Engineer: The target, a halobacterial output domain-containing protein, is: MTRTDLLTEVVKAVAAADGVEPSAVEPLHEYIDPEVLYRLDGVENDTEWRFTFRYGTHYVTISHDSRVVVDGDFHRSERSA

The starting nanobody, numbered sequentially along its chain, is: EVQLAESGGGLVEPGGSLRLSCAASGRISRINSMGWGRQAPGKQRELVATINSGGSTNYVDSVKGRFTISRDNAKNTVYLQMNSLKPEDTAVYYCNALALLYSGDIVPSWGQGTQVTVSS

Predicted complex (target, then binder):
Amino acid sequence: MTRTDLLTEVVKAVAAADGVEPSAVEPLHEYIDPEVLYRLDGVENDTEWRFTFRYGTHYVTISHDSRVVVDGDFHRSERSA
Amino acid sequence: EVQLAESGGGLVEPGGSLRLSCAASGRISRINSMGWGRQAPGKQRELVATINSGGSTNYVDSVKGRFTISRDNAKNTVYLQMNSLKPEDTAVYYCNALALLYSGDIVPSWGQGTQVTVSS
């Protein structure tokens, strides 16, 4: 997955969690430097890893298999990255 | 978790050179990426140079050709060679690492910073 695809998937996932259009989601760069997400593409694919960061009121987890999970359900209490 | 120790900052004349060093330590499975960011007064911190475990580097345009990042994987240490320094390079320089912990979590870490001042 390319850097552009990952950024898009994160924004889409947060938008879905909030029930809004992706254009209504707060800018990603206010919560994480997009270059950090780019550097994740350089991590070896055969190593299991996950990366969690805060995006608005959500915690977003990205994993080695390119899955994006938003812990934005009723509890929204995960640690900030 | 991860501890970063920067050194090498200081005061230098325009056109001069400095070499920054940063050593990473802690309970780390591996260091996947290291880099340097800087924050000038009144500005947001920006990453200026990064290097991954395979040696691939990236630079922002304003430092290309003048700054060189390198790493010593055996020492978990990253270096930033800064040549042809300009007054606009004046900033606090922060070491950065993306470290894979034994838990499987990747954790970004920033050092305490080292002041670089380029005086005219």

What does the site look like?

Analyst: The target offers helical residues, including Val36, Arg39 and Leu40, loop residues Val43, Glu48 and Trp49, and strand residues Arg50 and Phe51. The binder's CDR3 pairs with the backbone of that strand, while CDR1 reaches Arg39 and the loop. All structures and outcomes here are computed, from comparisons of predicted interfaces, rather than measured. Each candidate is judged against the parent sequence, the best so far.

Engineer: Take N96L+G104D. Binder Asn96 hydrogen-bonds to target Arg39, and Gly104 pairs backbones with target Arg50. Is predicted binding worse?

Analyst: Yes, worse, and no reliable pose emerges. Leucine cannot keep the side-chain hydrogen bond, and aspartate may be repelled by target Glu48. Either could be responsible.

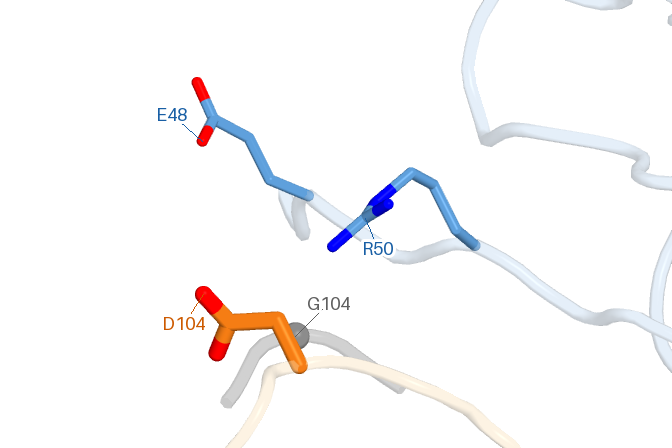
G104D near Glu48 and Arg50, with the old side chain gray, the new one orange and target residues blue. In every panel, a dashed line is a polar contact in that particular model; the text counts only contacts that most of the models share.

Engineer: In S33W+S103E, binder Ser33 hydrogen-bonds to target Arg39, and Ser103 has a backbone hydrogen bond with target Arg50. Is this a predicted improvement?

Analyst: No, a step backward, with the binder's placement uncertain. Tryptophan may crowd Arg39, though the added glutamate could also matter.

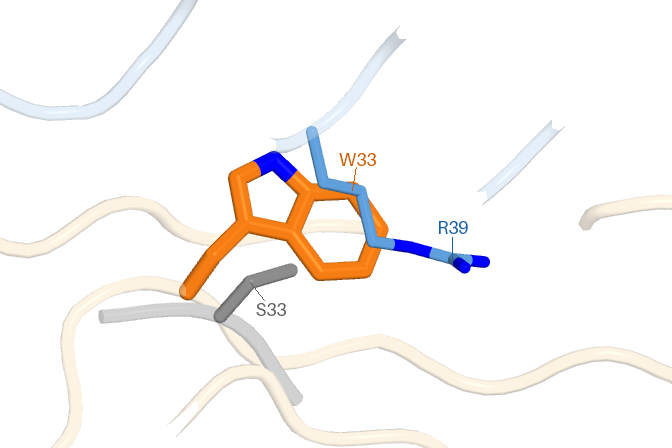
S33W beside target Arg39.

Engineer: Consider G35A+I106Q. Binder Gly35 grazes target Arg39, while Ile106 rests against target Leu40, Val43, Trp49 and Phe51 and pairs backbones with Arg50. Which way does predicted binding move?

Analyst: Downward, without a dependable pose. Polar glutamine probably suits that hydrophobic pocket poorly, but alanine's effect cannot be separated.

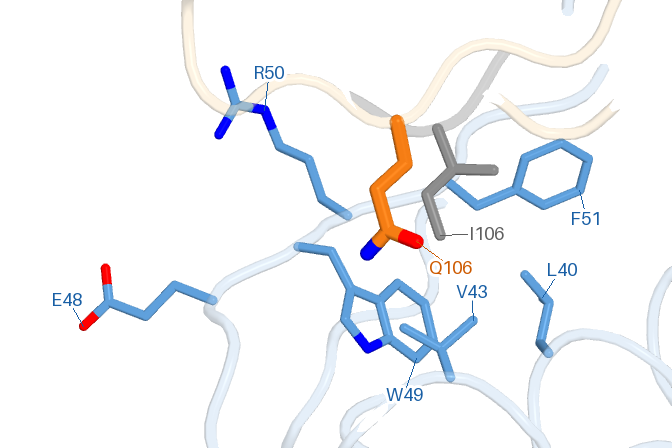
I106Q laid onto the parent pose, among target Leu40, Val43, Trp49 and Phe51.

Engineer: Binder Arg30 forms a salt bridge with target Glu44 and a hydrogen bond to Thr47, and binder Leu100 leans on target Trp49. Should R30Q+L100T engage more strongly?

Analyst: No, less strongly in the prediction, and the docking is unresolved. Glutamine removes the charge, and threonine offers tryptophan less nonpolar surface; either may hurt.

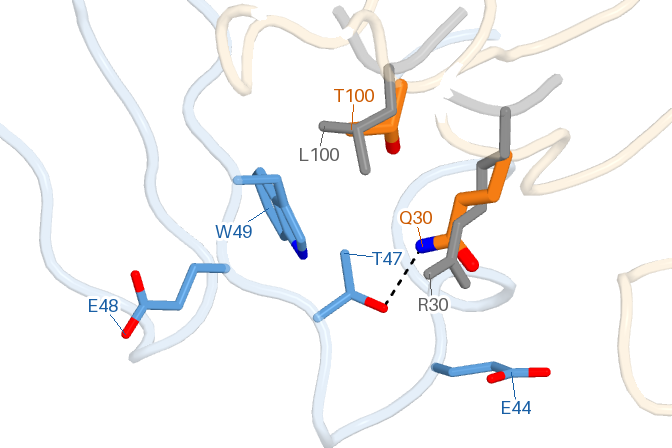
R30Q+L100T near target Glu44, Thr47 and Trp49.

Engineer: In M34N+I106W, binder Met34 only brushes target Arg39, and Ile106 occupies the hydrophobic pocket. Where is this predicted to land relative to the parent sequence?

Analyst: Below it, with no trustworthy arrangement. Tryptophan may be too large for the pocket, and position 34 usually faces a nanobody's core, where asparagine could be disruptive.

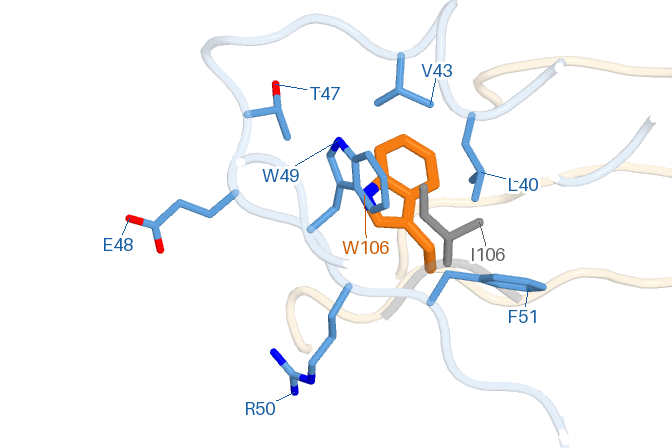
I106W laid onto the parent pose, near target Leu40, Val43, Trp49 and Phe51.

Engineer: Binder Asn32 touches target Val43, and binder Leu98 lies against target Val36 and Arg39. Is N32M+L98W a predicted gain, loss or wash?

Analyst: A loss, and the complex is poorly defined. A bulky ring against the helix is a plausible cause, though methionine isn't cleared.

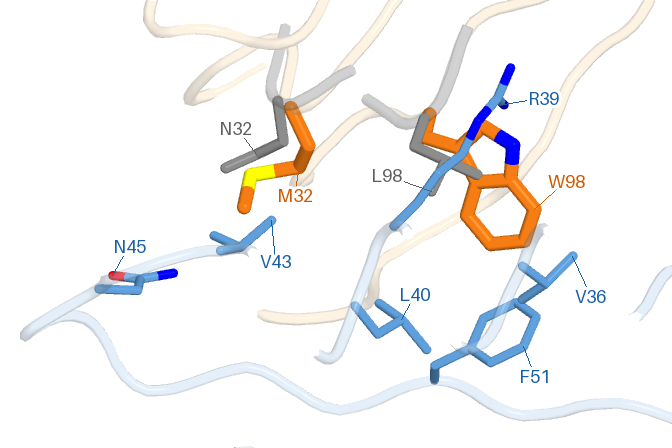
N32M+L98W near target Val36, Arg39 and Val43.

Engineer: S33W+G104Q replaces the binder's serine at target Arg39 and its glycine opposite target Arg50. Is it expected to bind worse?

Analyst: Yes, worse, again lacking a credible pose. Both Trp33 candidates lose ground, which casts suspicion on the tryptophan without isolating it.

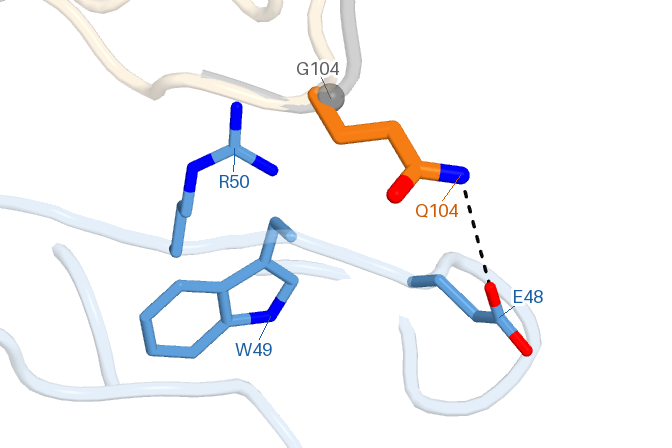
G104Q beside target Glu48, Trp49 and Arg50.

Engineer: S33G+L100F changes that same serine and the binder's leucine on target Trp49. Does the prediction improve on the parent sequence?

Analyst: No, it slips back, and the fit is uncertain. Glycine lacks a hydroxyl to offer Arg39, and phenylalanine may fit differently against Trp49.

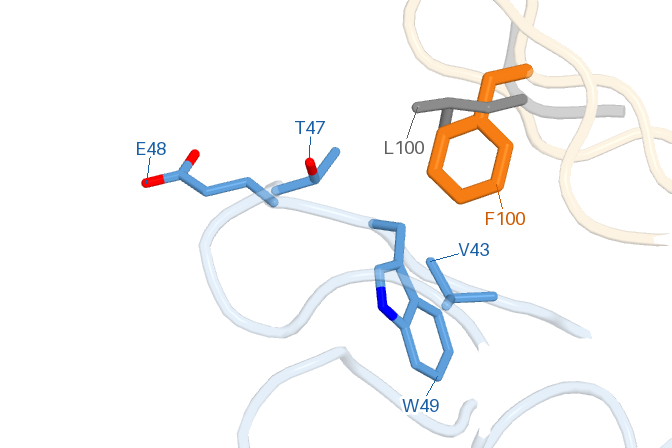
L100F laid onto the parent pose, beside target Trp49.

Engineer: For G104R+P108G, binder Gly104 has only its backbone pairing with target Arg50, and Pro108 sits on target Phe51. What is the predicted direction?

Analyst: Upward. Arg104 keeps the pairing, lies against target Glu48 and hydrogen-bonds to its backbone, while Gly108 makes no lasting contact. Arginine's reach and hydrogen-bond donors probably help, although the substitutions come together. Both enter the parent sequence.

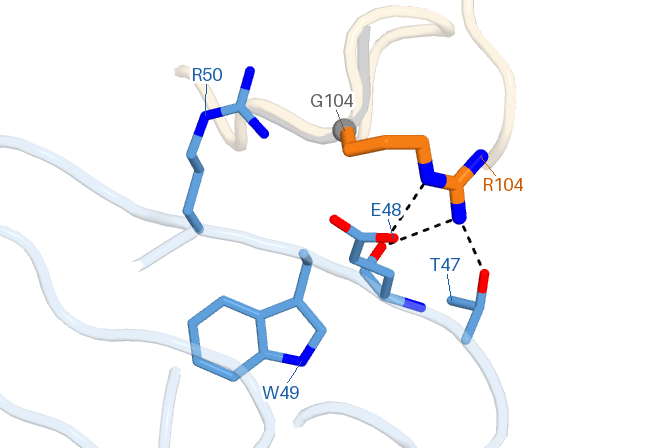
G104R beside target Glu48 and Arg50.

Engineer: In N58Y+L98D, binder Asn58 skims target Glu35, and Leu98 covers target Val36 and Arg39. Is stronger engagement predicted?

Analyst: No, far weaker, with no settled pose. Despite the nearby arginine, aspartate probably makes a poor replacement for nonpolar packing on Val36. Tyrosine's share is unknown.

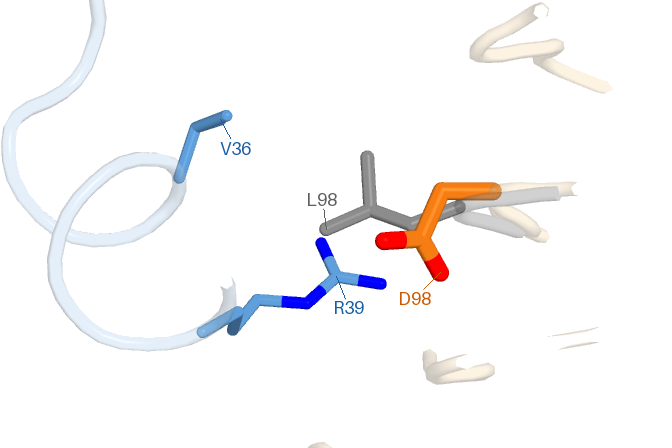
L98D laid onto the parent pose, beside target Val36 and Arg39.

Engineer: Binder Arg30 now only grazes target Glu44 and Thr47, and Ile106 still fills the pocket. Where does the prediction put R30P+I106L?

Analyst: Far below the parent sequence, with no convincing complex. Proline may distort CDR1, or leucine's different branching may suit the strand and pocket less well.

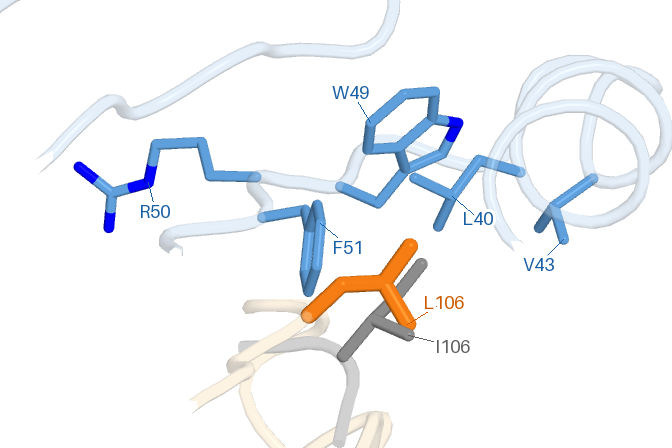
I106L among target Leu40, Val43, Trp49 and Phe51.

Engineer: R30K+G108D replaces that weakly engaged binder arginine and a glycine with no stable target contact. Predicted gain, loss or wash?

Analyst: A gain, and both substitutions carry forward. Asp108 rests against target Phe51, Lys30 has no persistent partner, and binder Ile106 loses target Val43. Renewed contact with Phe51 may help, but the contacts don't clearly explain the result.

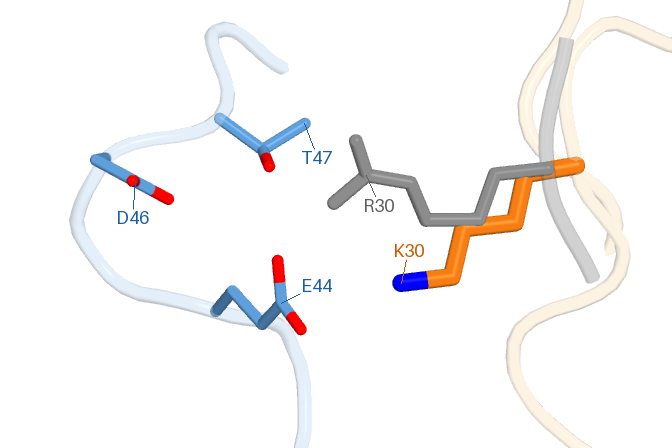
R30K near target Glu44, Asp46 and Thr47.

Engineer: With N32L+D105N, binder Asn32 touches target Val43, and Asp105 lies along target Arg50, forming a salt bridge. Is modelled binding worse?

Analyst: Yes, worse. Leu32 still meets Val43, but Asn105 keeps only a hydrogen bond to Arg50. Losing the charge pair is a possible cause.

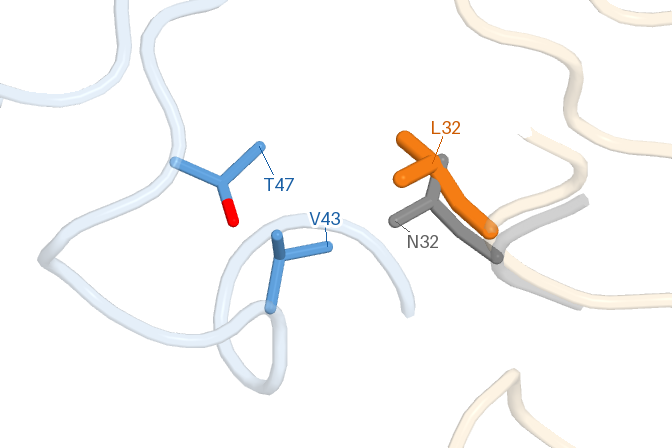
N32L near target Val43 and Thr47.

Engineer: In S33N+I106V, binder Ser33 bonds to target Arg39, and Ile106 contacts target Leu40, Trp49, Phe51 and the Arg50 backbone. Is an improvement predicted?

Analyst: No, a step backward. Asn33 keeps the hydrogen bond and also presses on Arg39, Val106 retains isoleucine's partners, and binder Leu98 gains target Leu40. These contacts don't account for the decline.

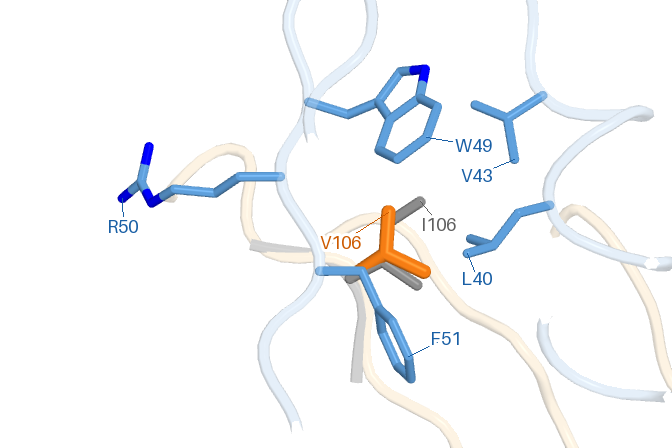
I106V among target Leu40, Trp49, Arg50 and Phe51.

Engineer: S33N+D105N alters the binder's hydrogen-bond partner for target Arg39 and its salt-bridge partner for target Arg50. Which way does the prediction go?

Analyst: Downward. Asn33 again bonds to and rests on Arg39, while Asn105 trades the salt bridge for a hydrogen bond. Both Asn33 candidates decline, hinting that serine's smaller size suits this spot.

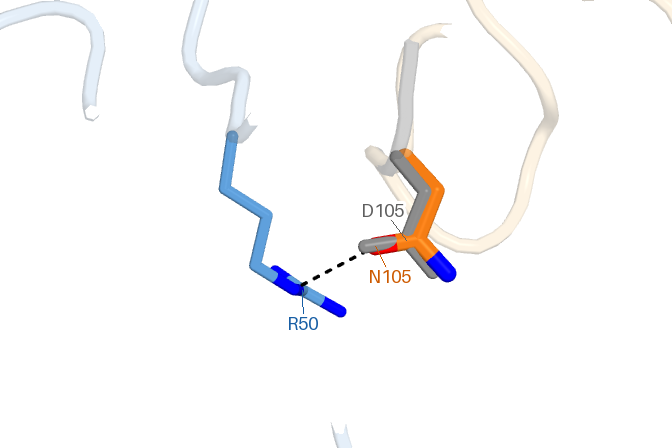
D105N beside target Arg50.

Engineer: Binder Leu98 sits on target Val36 and Arg39, and Asp105 pairs with target Arg50. Is L98R+D105E expected to engage more strongly?

Analyst: No, much less strongly, and its placement is unreliable. Arg98 would bring positive charge beside Arg39 and a hydrophobic patch. Glutamate keeps aspartate's charge, but its extra length could contribute.

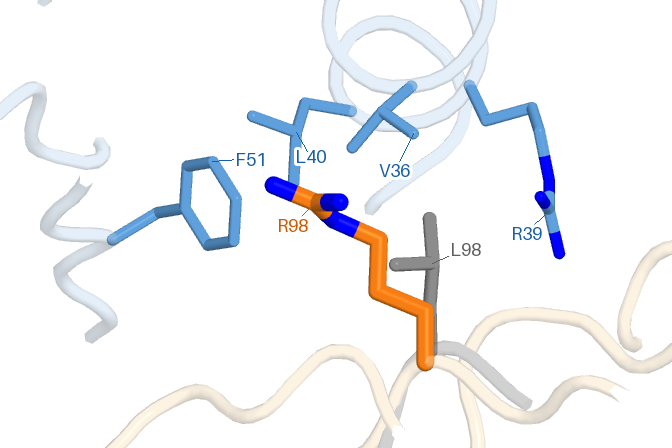
L98R laid onto the parent pose, near target Val36, Arg39 and Leu40.

Engineer: For K30R+D105N, binder Lys30 has no regular partner, and Asp105 holds target Arg50. Where is this predicted to land?

Analyst: On par with the parent sequence, which stays unchanged. Arg30 forms a salt bridge with target Glu44, binder Ile106 regains target Val43, and Asn105 hardly reaches Arg50. One salt bridge may compensate for the other, so Asp105 doesn't appear indispensable.

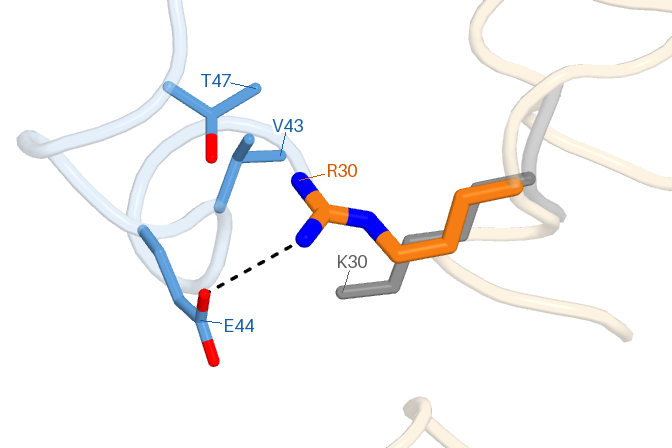
K30R near target Val43, Glu44 and Thr47.

Engineer: In R104G+I106V, binder Arg104 engages target Glu48 and the Arg50 backbone, and Ile106 sits in the pocket. Predicted gain, loss or wash?

Analyst: A loss. Val106 keeps the pocket contacts and Gly104 the backbone pairing, but the Glu48 interactions disappear. That supports a useful role for arginine here.

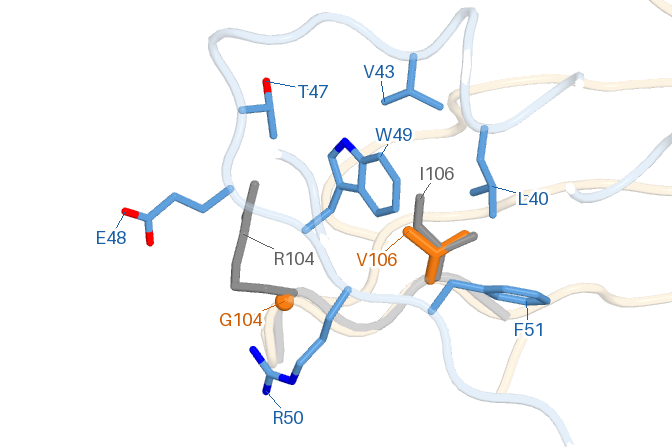
R104G+I106V near target Leu40, Glu48, Trp49, Arg50 and Phe51.

Engineer: N32L+I106V replaces the binder's asparagine on target Val43 and its isoleucine against target Leu40, Trp49 and Phe51. Is predicted binding worse?

Analyst: No, far better, and both are kept. Leu32 gives Val43 a nonpolar neighbor, Val106 preserves the pocket contacts and Arg50 pairing, and binder Leu98 also reaches Leu40. Tighter hydrophobic packing is plausible, though similar contacts appeared in candidates that declined. Each substitution lost with other partners, so either those partners were costly or these two work together.

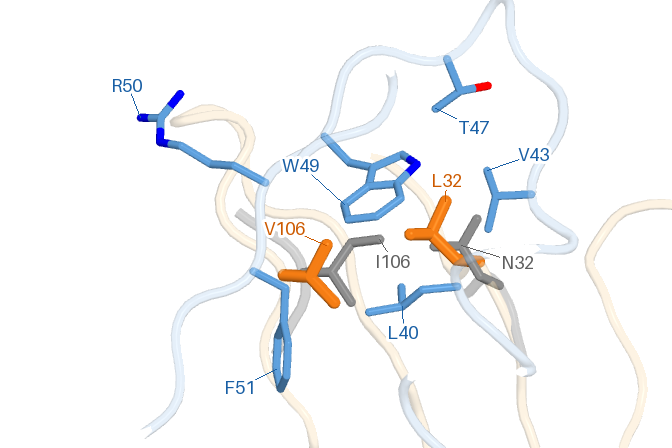
N32L+I106V near target Leu40, Val43, Trp49 and Phe51.

Engineer: Which design is best overall?

Analyst: That candidate, R30K+N32L+G104R+I106V+P108D relative to the start, has a confidently modelled interface and far better predicted binding. Its sequence is: EVQLAESGGGLVEPGGSLRLSCAASGRISKILSMGWGRQAPGKQRELVATINSGGSTNYVDSVKGRFTISRDNAKNTVYLQMNSLKPEDTAVYYCNALALLYSRDVVDSWGQGTQVTVSS

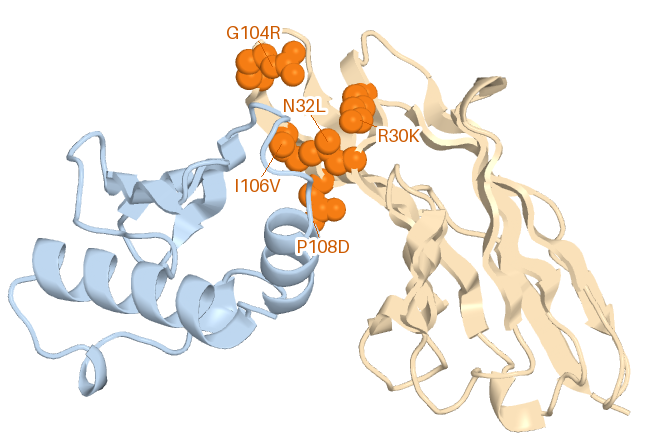
The final complex, with the target pale blue, the binder pale orange and side chains that differ from the start as orange spheres.

Engineer: What does this target want from a binder?

Analyst: The predictions favor a CDR3 that pairs backbones with target Arg50 through binder positions 104 and 106. Val106 fits against target Leu40, Trp49 and Phe51, surrounded by binder leucines: Leu32 on Val43, Leu98 on Val36, Arg39 and Leu40, and Leu100 on Trp49. They also favor small polar partners for target Arg39, namely binder Ser33 and Asn96, with Arg104 reaching target Glu48 and Asp105 countering target Arg50. Binder positions 30 and 108 have no steady contacts in the final model.

The predictions discourage charge or bulk at binder position 98, glutamine, tryptophan or leucine at 106, and replacing Ser33. Because every candidate pairs two substitutions, those cautions remain inferences.